# Nanobody mutations at an interface with chlamydial HPr

The target was the phosphocarrier protein HPr from Chlamydiales.

Target sequence: MKKFSFAVTVTSPQGLHTRPATFIVKLLKGFSSTVTFTFNGETVNAKSVMNILLLAADQNSKIEVTVEGSDADLLKESLIKVFEQGFMERCNGG

Starting nanobody, numbered sequentially along the chain: QVQLQESGGGLVQAGGSLRLSCAASGNIISKYVHGWYRQAPGKEREFVAAIAGFGYTLYADSVKGRFTISRDNAKNTVYLQMNSLKPEDTAVYYCASSYGGYWGQGTQVTVSS

Here is the predicted structure of the unmutated complex.
Amino acid sequence: MKKFSFAVTVTSPQGLHTRPATFIVKLLKGFSSTVTFTFNGETVNAKSVMNILLLAADQNSKIEVTVEGSDADLLKESLIKVFEQGFMERCNGG
Amino acid sequence: QVQLQESGGGLVQAGGSLRLSCAASGNIISKYVHGWYRQAPGKEREFVAAIAGFGYTLYADSVKGRFTISRDNAKNTVYLQMNSLKPEDTAVYYCASSYGGYWGQGTQVTVSS
């Protein structure tokens, strides 16, 4: 059981709006770890689109991510790469 | 208990190609995120690539454009196609799964100049 925190930065010009929020939740639901986002003193369960939208994180916002679970390492790497890529590309289908 | 078994490693000259396989003992590839990590001697383990259950792929910057992660859900297997290999790609490659947080035993890839 692993628990740790790391930061990601919102690079999307329109912030964490519905499209990136939906993508993030879709990715995170593939993991069993619990995962929260903290921004401006608000902490939310990141496996909910509504919760992510409530953060109102704009471009360049730094979000603290806390993960706990046996798959936390792979979750961290996957989420970091998604934020680095900026959510700009359509999914290749699945 | 689920097991992950890597195969396909070996010795190859720079510029060559290898295809790694990661076979899962359970039916988990289509539902969970699977990835590859590598560890060179004296270095920390580093992320290489991942594929989500819905098909989305992710790559480390150092391998983007050269490596391709893919899967065959019917065979419960994830693949890493490694092209244009460089000596700095030399490492033990590990398969990882978000199901249970399991790791494979690793397969050695050695790229000679």

All structures and binding effects described here were inferred by computation, and none was observed in an experiment.

## CDR2 and the surface around target Phe23 and Leu27

The Y56I mutant outperformed the starting design in silico and became the reference. In the binder's CDR2, Tyr56 had rested on target Phe23 and Val82 and hydrogen-bonded to Gln85. Ile56 kept Phe23 and reached Lys26 and Leu27 instead. Meanwhile, binder Phe54 lost its packing on target Phe23 and Leu27, and binder Asp61 lost its salt bridge to target Lys81. A compact aliphatic side chain may have suited this greasy patch well enough to offset those losses.

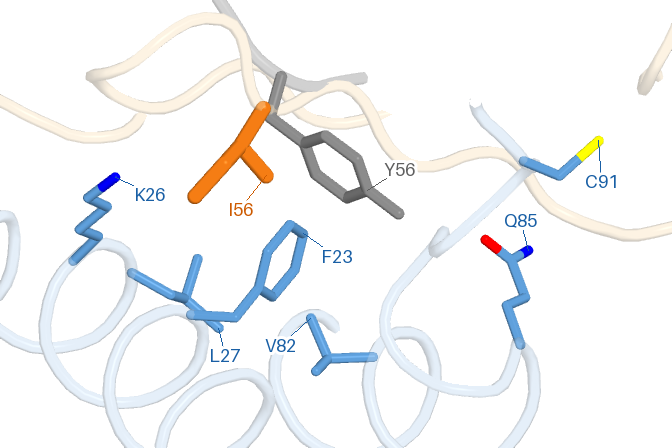
Y56I near target Phe23, Lys26, Leu27, Val82 and Gln85, with the old side chain in gray, the new one in orange and target residues in blue. Here and below, any dashes link polar atoms that lie close in one sampled model; the description keeps to bonds found in a majority of the models.

A50T/L58T came out far behind the reference in the prediction. Binder Ala50 had only grazed target Ser78, whereas Leu58 had packed against target Ser78, Lys81 and Val82. The mutant had no reliable pose from which to read new contacts. A shorter, more polar residue at 58 could have given up useful packing, but the two CDR2 mutations were not tested separately.

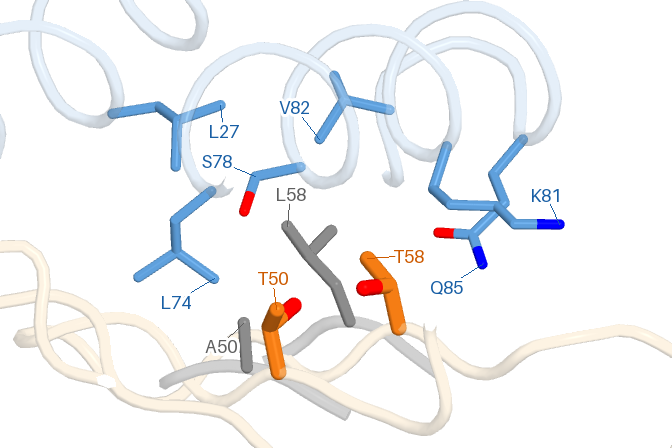
A50T/L58T with surrounding target residues, including Leu74, Ser78, Lys81 and Val82.

With F54I/G100D, the nanobody was a much poorer predicted binder. In the reference, Phe54 lay against target Lys26, and Gly100 in CDR3 just brushed target Ser70. The model could not place the mutant with confidence. Removing the aromatic ring might have been costly, as might adding a carboxylate near the target's acidic Asp71.

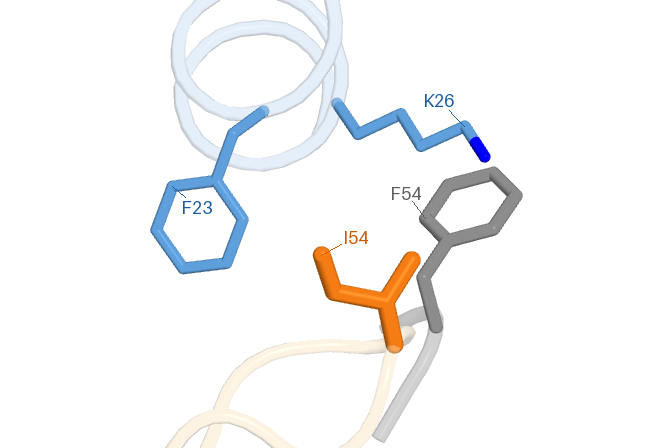
The F54I mutation beside target Phe23 and Lys26.

A52M made binding far less likely, by the model. Ala52 in CDR2 had made only slight contact with target Leu27, and no dependable complex emerged with methionine there. The longer side chain may have been hard to accommodate among the neighbors it had in this reference.

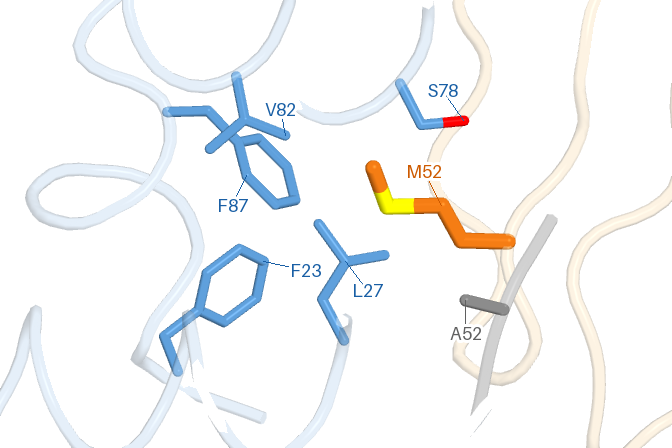
A52M amid target Phe23, Leu27, Ser78, Val82 and Phe87.

The A52G mutant underperformed badly in silico. It removed the methyl group that had grazed target Leu27, and the pose became uncertain. So small a contact hardly explained the result. Glycine may also have loosened a loop that already carried Gly53 and Gly55.

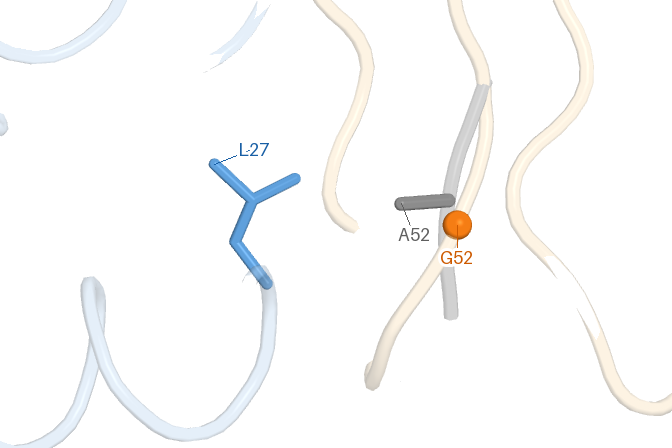
A52G next to target Leu27.

G53H gave a better predicted binder and joined Y56I in the reference. Binder Gly53 had made no consistent target contact, but His53 hydrogen-bonded to the backbone of target Lys26 and packed against Leu27 and Gly30. Binder Phe54 regained target Phe23 and Leu27, and the salt bridge from binder Asp61 to target Lys81 returned, although binder Ile56 let go of Leu27. The imidazole seemed well matched to a spot that offered both a polar backbone group and a nonpolar surface.

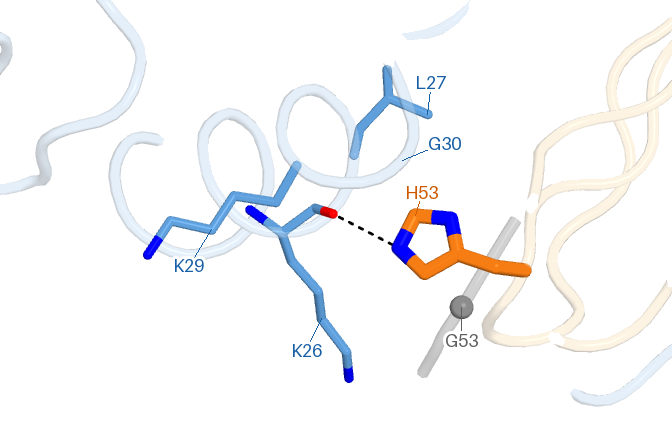
G53H alongside target Lys26, Leu27, Lys29 and Gly30.

By the model, G55T was much less likely to bind than the new reference. Binder Gly55 had lightly touched target Arg90 and Gly93, and Thr55 made similarly faint contact with Arg90 and Cys91. The losses lay elsewhere. Binder His53 gave up its hydrogen bond to the target Lys26 backbone and its packing on Leu27, while framework Tyr37 lost a hydrogen bond to the target Leu74 backbone. Glycine may have allowed a CDR2 shape that a residue with a side chain could not easily adopt.

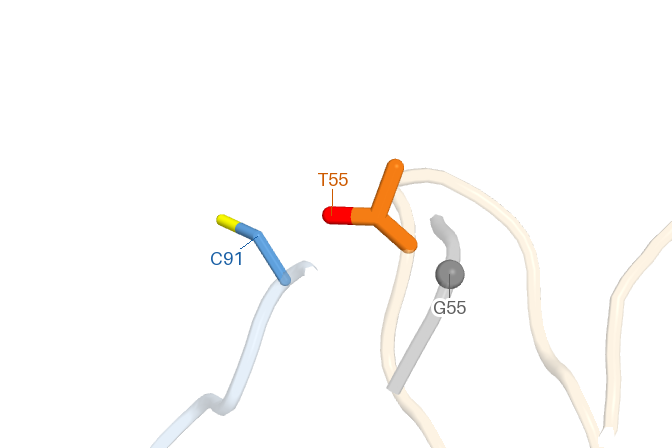
G55T close to target Cys91.

## CDR1 and CDR2 around target Gly30 and Phe31

V33P/A52M came out ahead in the prediction, and both mutations were carried forward. In CDR1, Val33 had packed on target Gly30, Phe31 and Leu74, and Pro33 kept Gly30 and Phe31. Where Ala52 had merely grazed target Leu27, Met52 packed against Leu27, Phe31 and Ser78. In CDR3, binder Ser98 traded its hydrogen bond to the target Gly30 backbone for one to Asp71.

A52M alone had fared very poorly, but in a design with neither Pro33 nor His53. Either residue, or both, may have helped the flexible, nonpolar methionine settle into this largely hydrophobic patch. Since V33P was never tested alone, the gain could be assigned only to the pair.

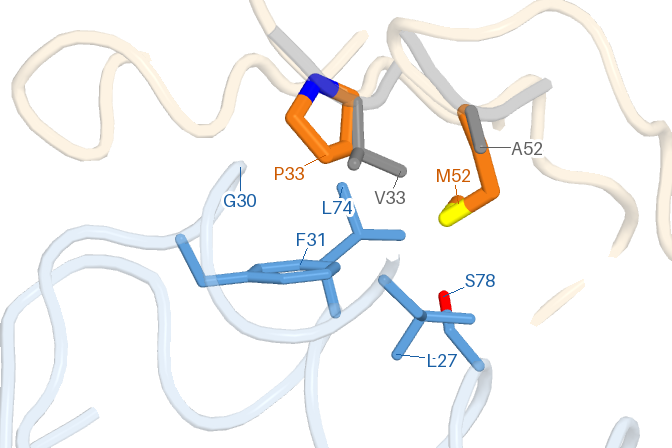
V33P/A52M facing target Leu27, Gly30, Phe31, Leu74 and Ser78.

The H53W mutant was a poorer predicted binder than this updated reference. Trp53 preserved the hydrogen bond to the target Lys26 backbone, but it packed on Lys26 itself and abandoned the histidine's contacts with Leu27 and Gly30. The larger ring system apparently could not occupy the same niche, and keeping the hydrogen bond was not enough.

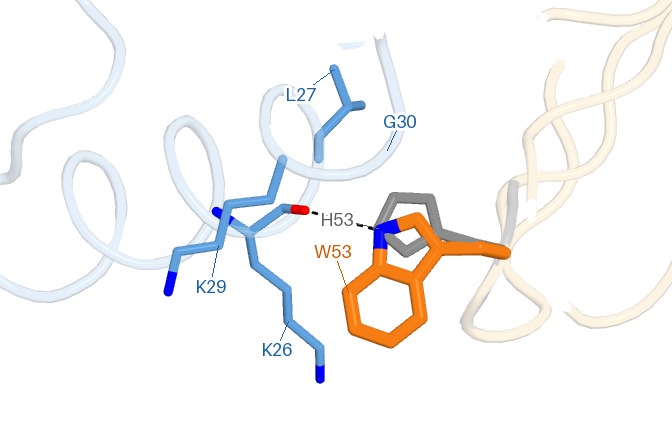
H53W near target Lys26, Leu27, Lys29 and Gly30.

## The CDR2 loop and the CDR3 edge

F54R fell far behind in the prediction. Binder Phe54 had covered target Phe23, Lys26 and Leu27, and with arginine the model found no convincing arrangement. A likely reason was the loss of a flat hydrophobic ring, perhaps made worse by a positive charge beside the target lysine. The earlier mutant containing F54I fit a preference for the ring, though it also carried another mutation.

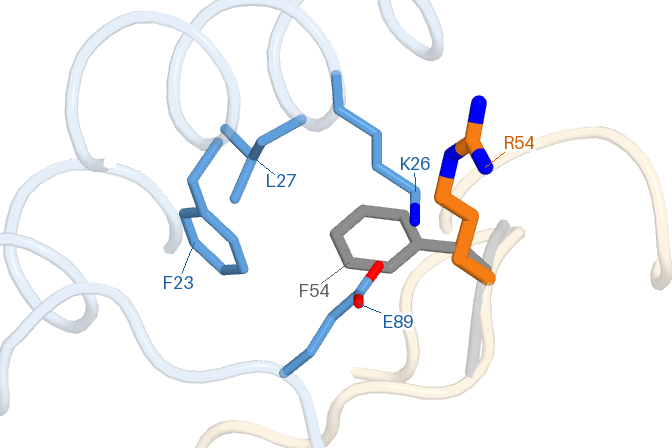
F54R, overlaid on the reference pose, with target Phe23, Lys26, Leu27 and Glu89.

For L58D/G100Y, the model judged binding far less likely. Binder Leu58 had been lying against target Ser78, Lys81 and Val82, with Gly100 barely reaching target Ser70. The mutant's placement was unreliable. Aspartate would be a poor substitute for leucine against a valine, even with a lysine nearby, but the bulky tyrosine at 100 could also have been responsible.

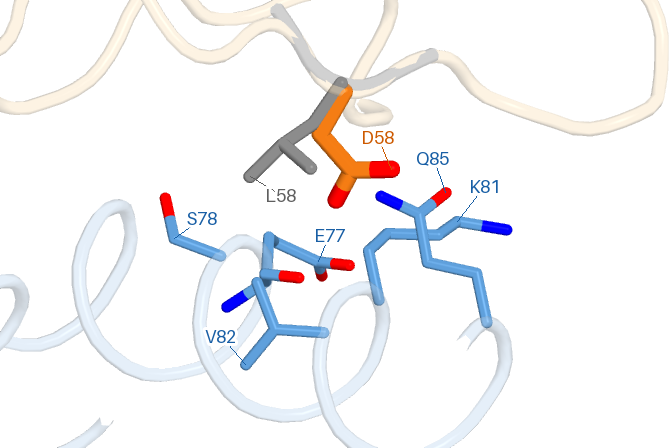
L58D, superimposed on the reference pose, beside target Glu77, Ser78, Lys81, Val82 and Gln85.

G55L/G100R underperformed the reference by a wide margin in silico. Both binder glycines had sat at the fringe of the interface, Gly55 by target Arg90 and Asn92 and Gly100 by target Ser70. No trustworthy pose remained once they were replaced. Their faint contacts explained little, so crowding or a change in loop shape at either site seemed more plausible.

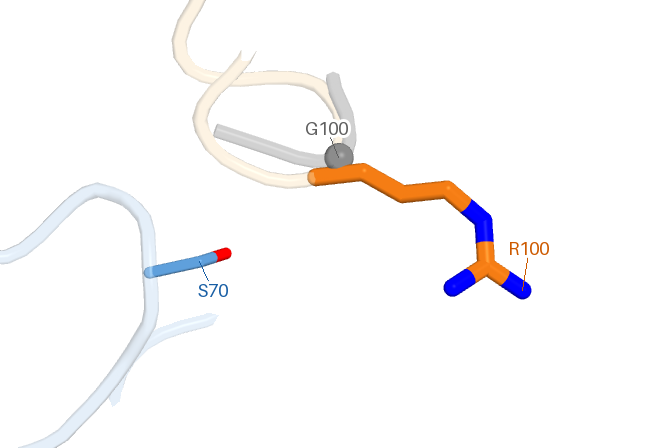
G100R, laid onto the reference pose, near target Ser70.

G55Y produced a far poorer predicted binder. Tyrosine replaced the glycine that had skimmed target Arg90 and Asn92, and the binding mode became uncertain. Threonine and tyrosine differ greatly in size, yet each had now fared very badly as a single mutation here. That suggested a need for glycine's backbone freedom or its lack of a side chain.

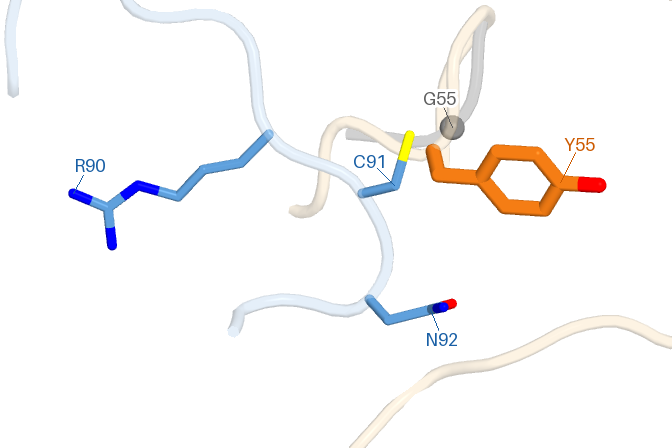
G55Y, placed on the reference pose, beside target Arg90, Cys91 and Asn92.

## CDR1 and CDR3 near target Gly30 and Asp71

The Y32L mutant came out behind in the prediction. Tyr32 in CDR1 had only brushed target Gly30, and Leu32 did the same, so the direct contact did not account for the result. However, binder Ser98 lost its hydrogen bond to target Asp71. The tyrosine may have helped indirectly by holding the neighboring CDR3 in position.

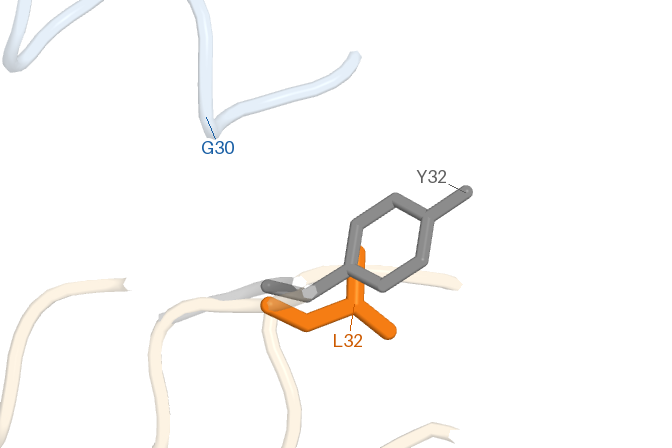
Y32L next to target Gly30.

S98D was far less likely to bind, according to the model. Binder Ser98 had nestled against target Phe31 and Asp71 while hydrogen-bonding to Asp71, and the aspartate mutant could not be positioned reliably. The mutation exchanged a small hydrogen-bond donor for a carboxylate, which would be expected to repel the target's aspartate.

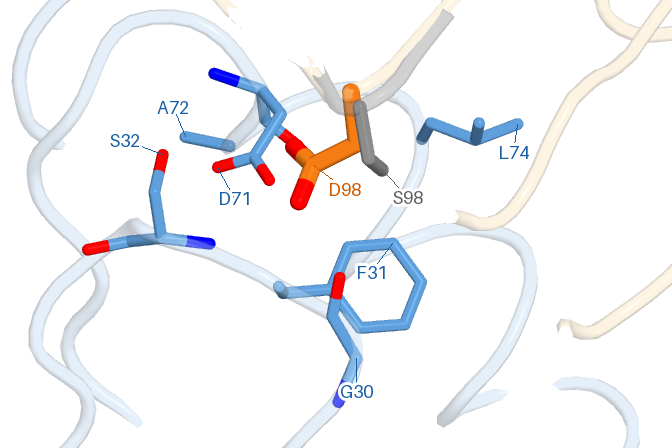
S98D, overlaid on the reference pose, among target residues including Gly30, Phe31, Asp71 and Leu74.

In silico, S98F underperformed heavily. Phenylalanine might in principle have packed with target Phe31, but no credible complex was obtained. It lacked the hydroxyl that had bonded to target Asp71 and probably needed more room than the serine's site offered.

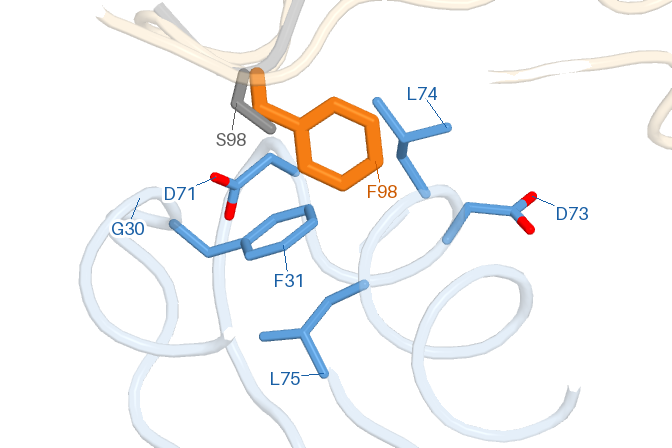
S98F, set onto the reference pose, with target Gly30, Phe31, Asp71, Asp73, Leu74 and Leu75.

S98R came out a long way behind the reference in the prediction. Although arginine complemented the charge of target Asp71, the model gave no firm pose in which it replaced the serine's contacts with Asp71 and Phe31. Acidic, aromatic and basic replacements had all done very poorly, and all were larger than serine. A tight site suited to a small hydroxyl was the simplest inference.

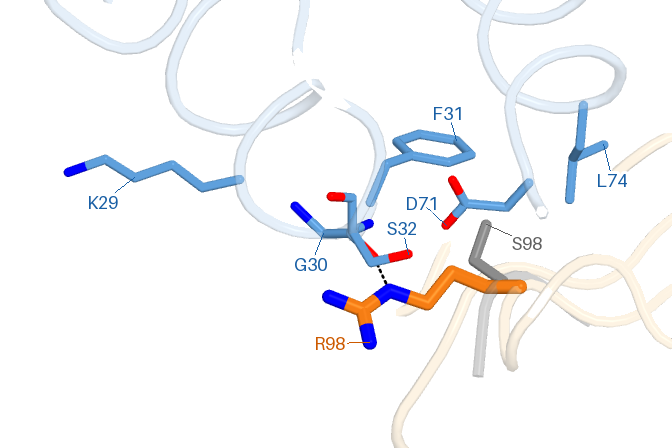
S98R surrounded by target Lys29, Gly30, Phe31, Ser32, Asp71 and Leu74.

## What this HPr surface wanted from a binder

The best design overall carried V33P/A52M/G53H/Y56I. It was a far better predicted binder than the starting nanobody, and its interface was modelled with confidence.

Final sequence: QVQLQESGGGLVQAGGSLRLSCAASGNIISKYPHGWYRQAPGKEREFVAAIMHFGITLYADSVKGRFTISRDNAKNTVYLQMNSLKPEDTAVYYCASSYGGYWGQGTQVTVSS

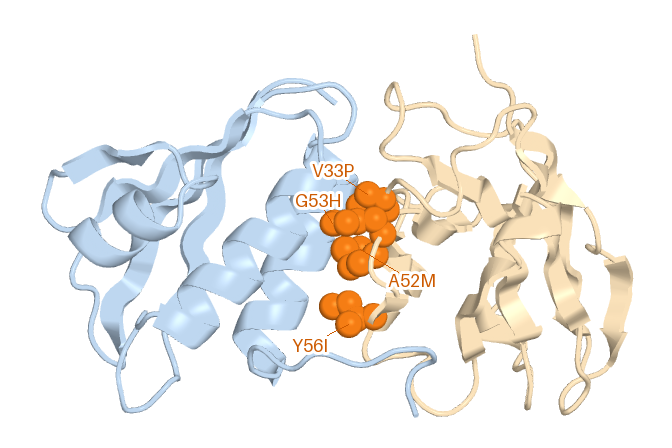
The whole final complex, with the target in pale blue, the binder in pale orange and the side chains that differ from the start as orange spheres.

The predictions favored mostly nonpolar coverage of the target's helical surface at Phe23, Lys26, Leu27, Gly30 and Phe31. On the binder, that meant an aromatic ring at 54, a compact aliphatic residue at 56, and a histidine at 53 that could both pack and hydrogen-bond to the target backbone. Methionine at 52 was favored only in the company of Pro33 and His53. In CDR3, the model preferred a small polar serine at 98, against target Phe31 and Asp71.

The neighboring target helix was held by binder Leu58, on Ser78, Lys81 and Val82, and by the framework. Binder Tyr37 packed on target Leu74 and Glu77 and hydrogen-bonded to the backbone of Asp73 and Leu74. Binder Phe47 lay on target Glu77 and Lys81, while binder Asp61 paired with Lys81 despite the like charge of target Glu84 nearby. Binder Thr57 added a hydrogen bond to the target Gly93 backbone. Tyr37, Phe47, Thr57 and Asp61 were never mutated, so their importance rested on modelled contacts alone.

The predictions argued against replacing binder Gly55, enlarging Ser98, or introducing arginine at 54, tryptophan at 53, glycine at 52 or leucine at 32. They also leaned toward keeping Ala50, Leu58 and Gly100, although those positions were changed only in double mutants. Overall, they favored closely fitted hydrophobic packing and a few well-placed hydrogen bonds over added charge, along with keeping the lightly touching residues that may have shaped the loops.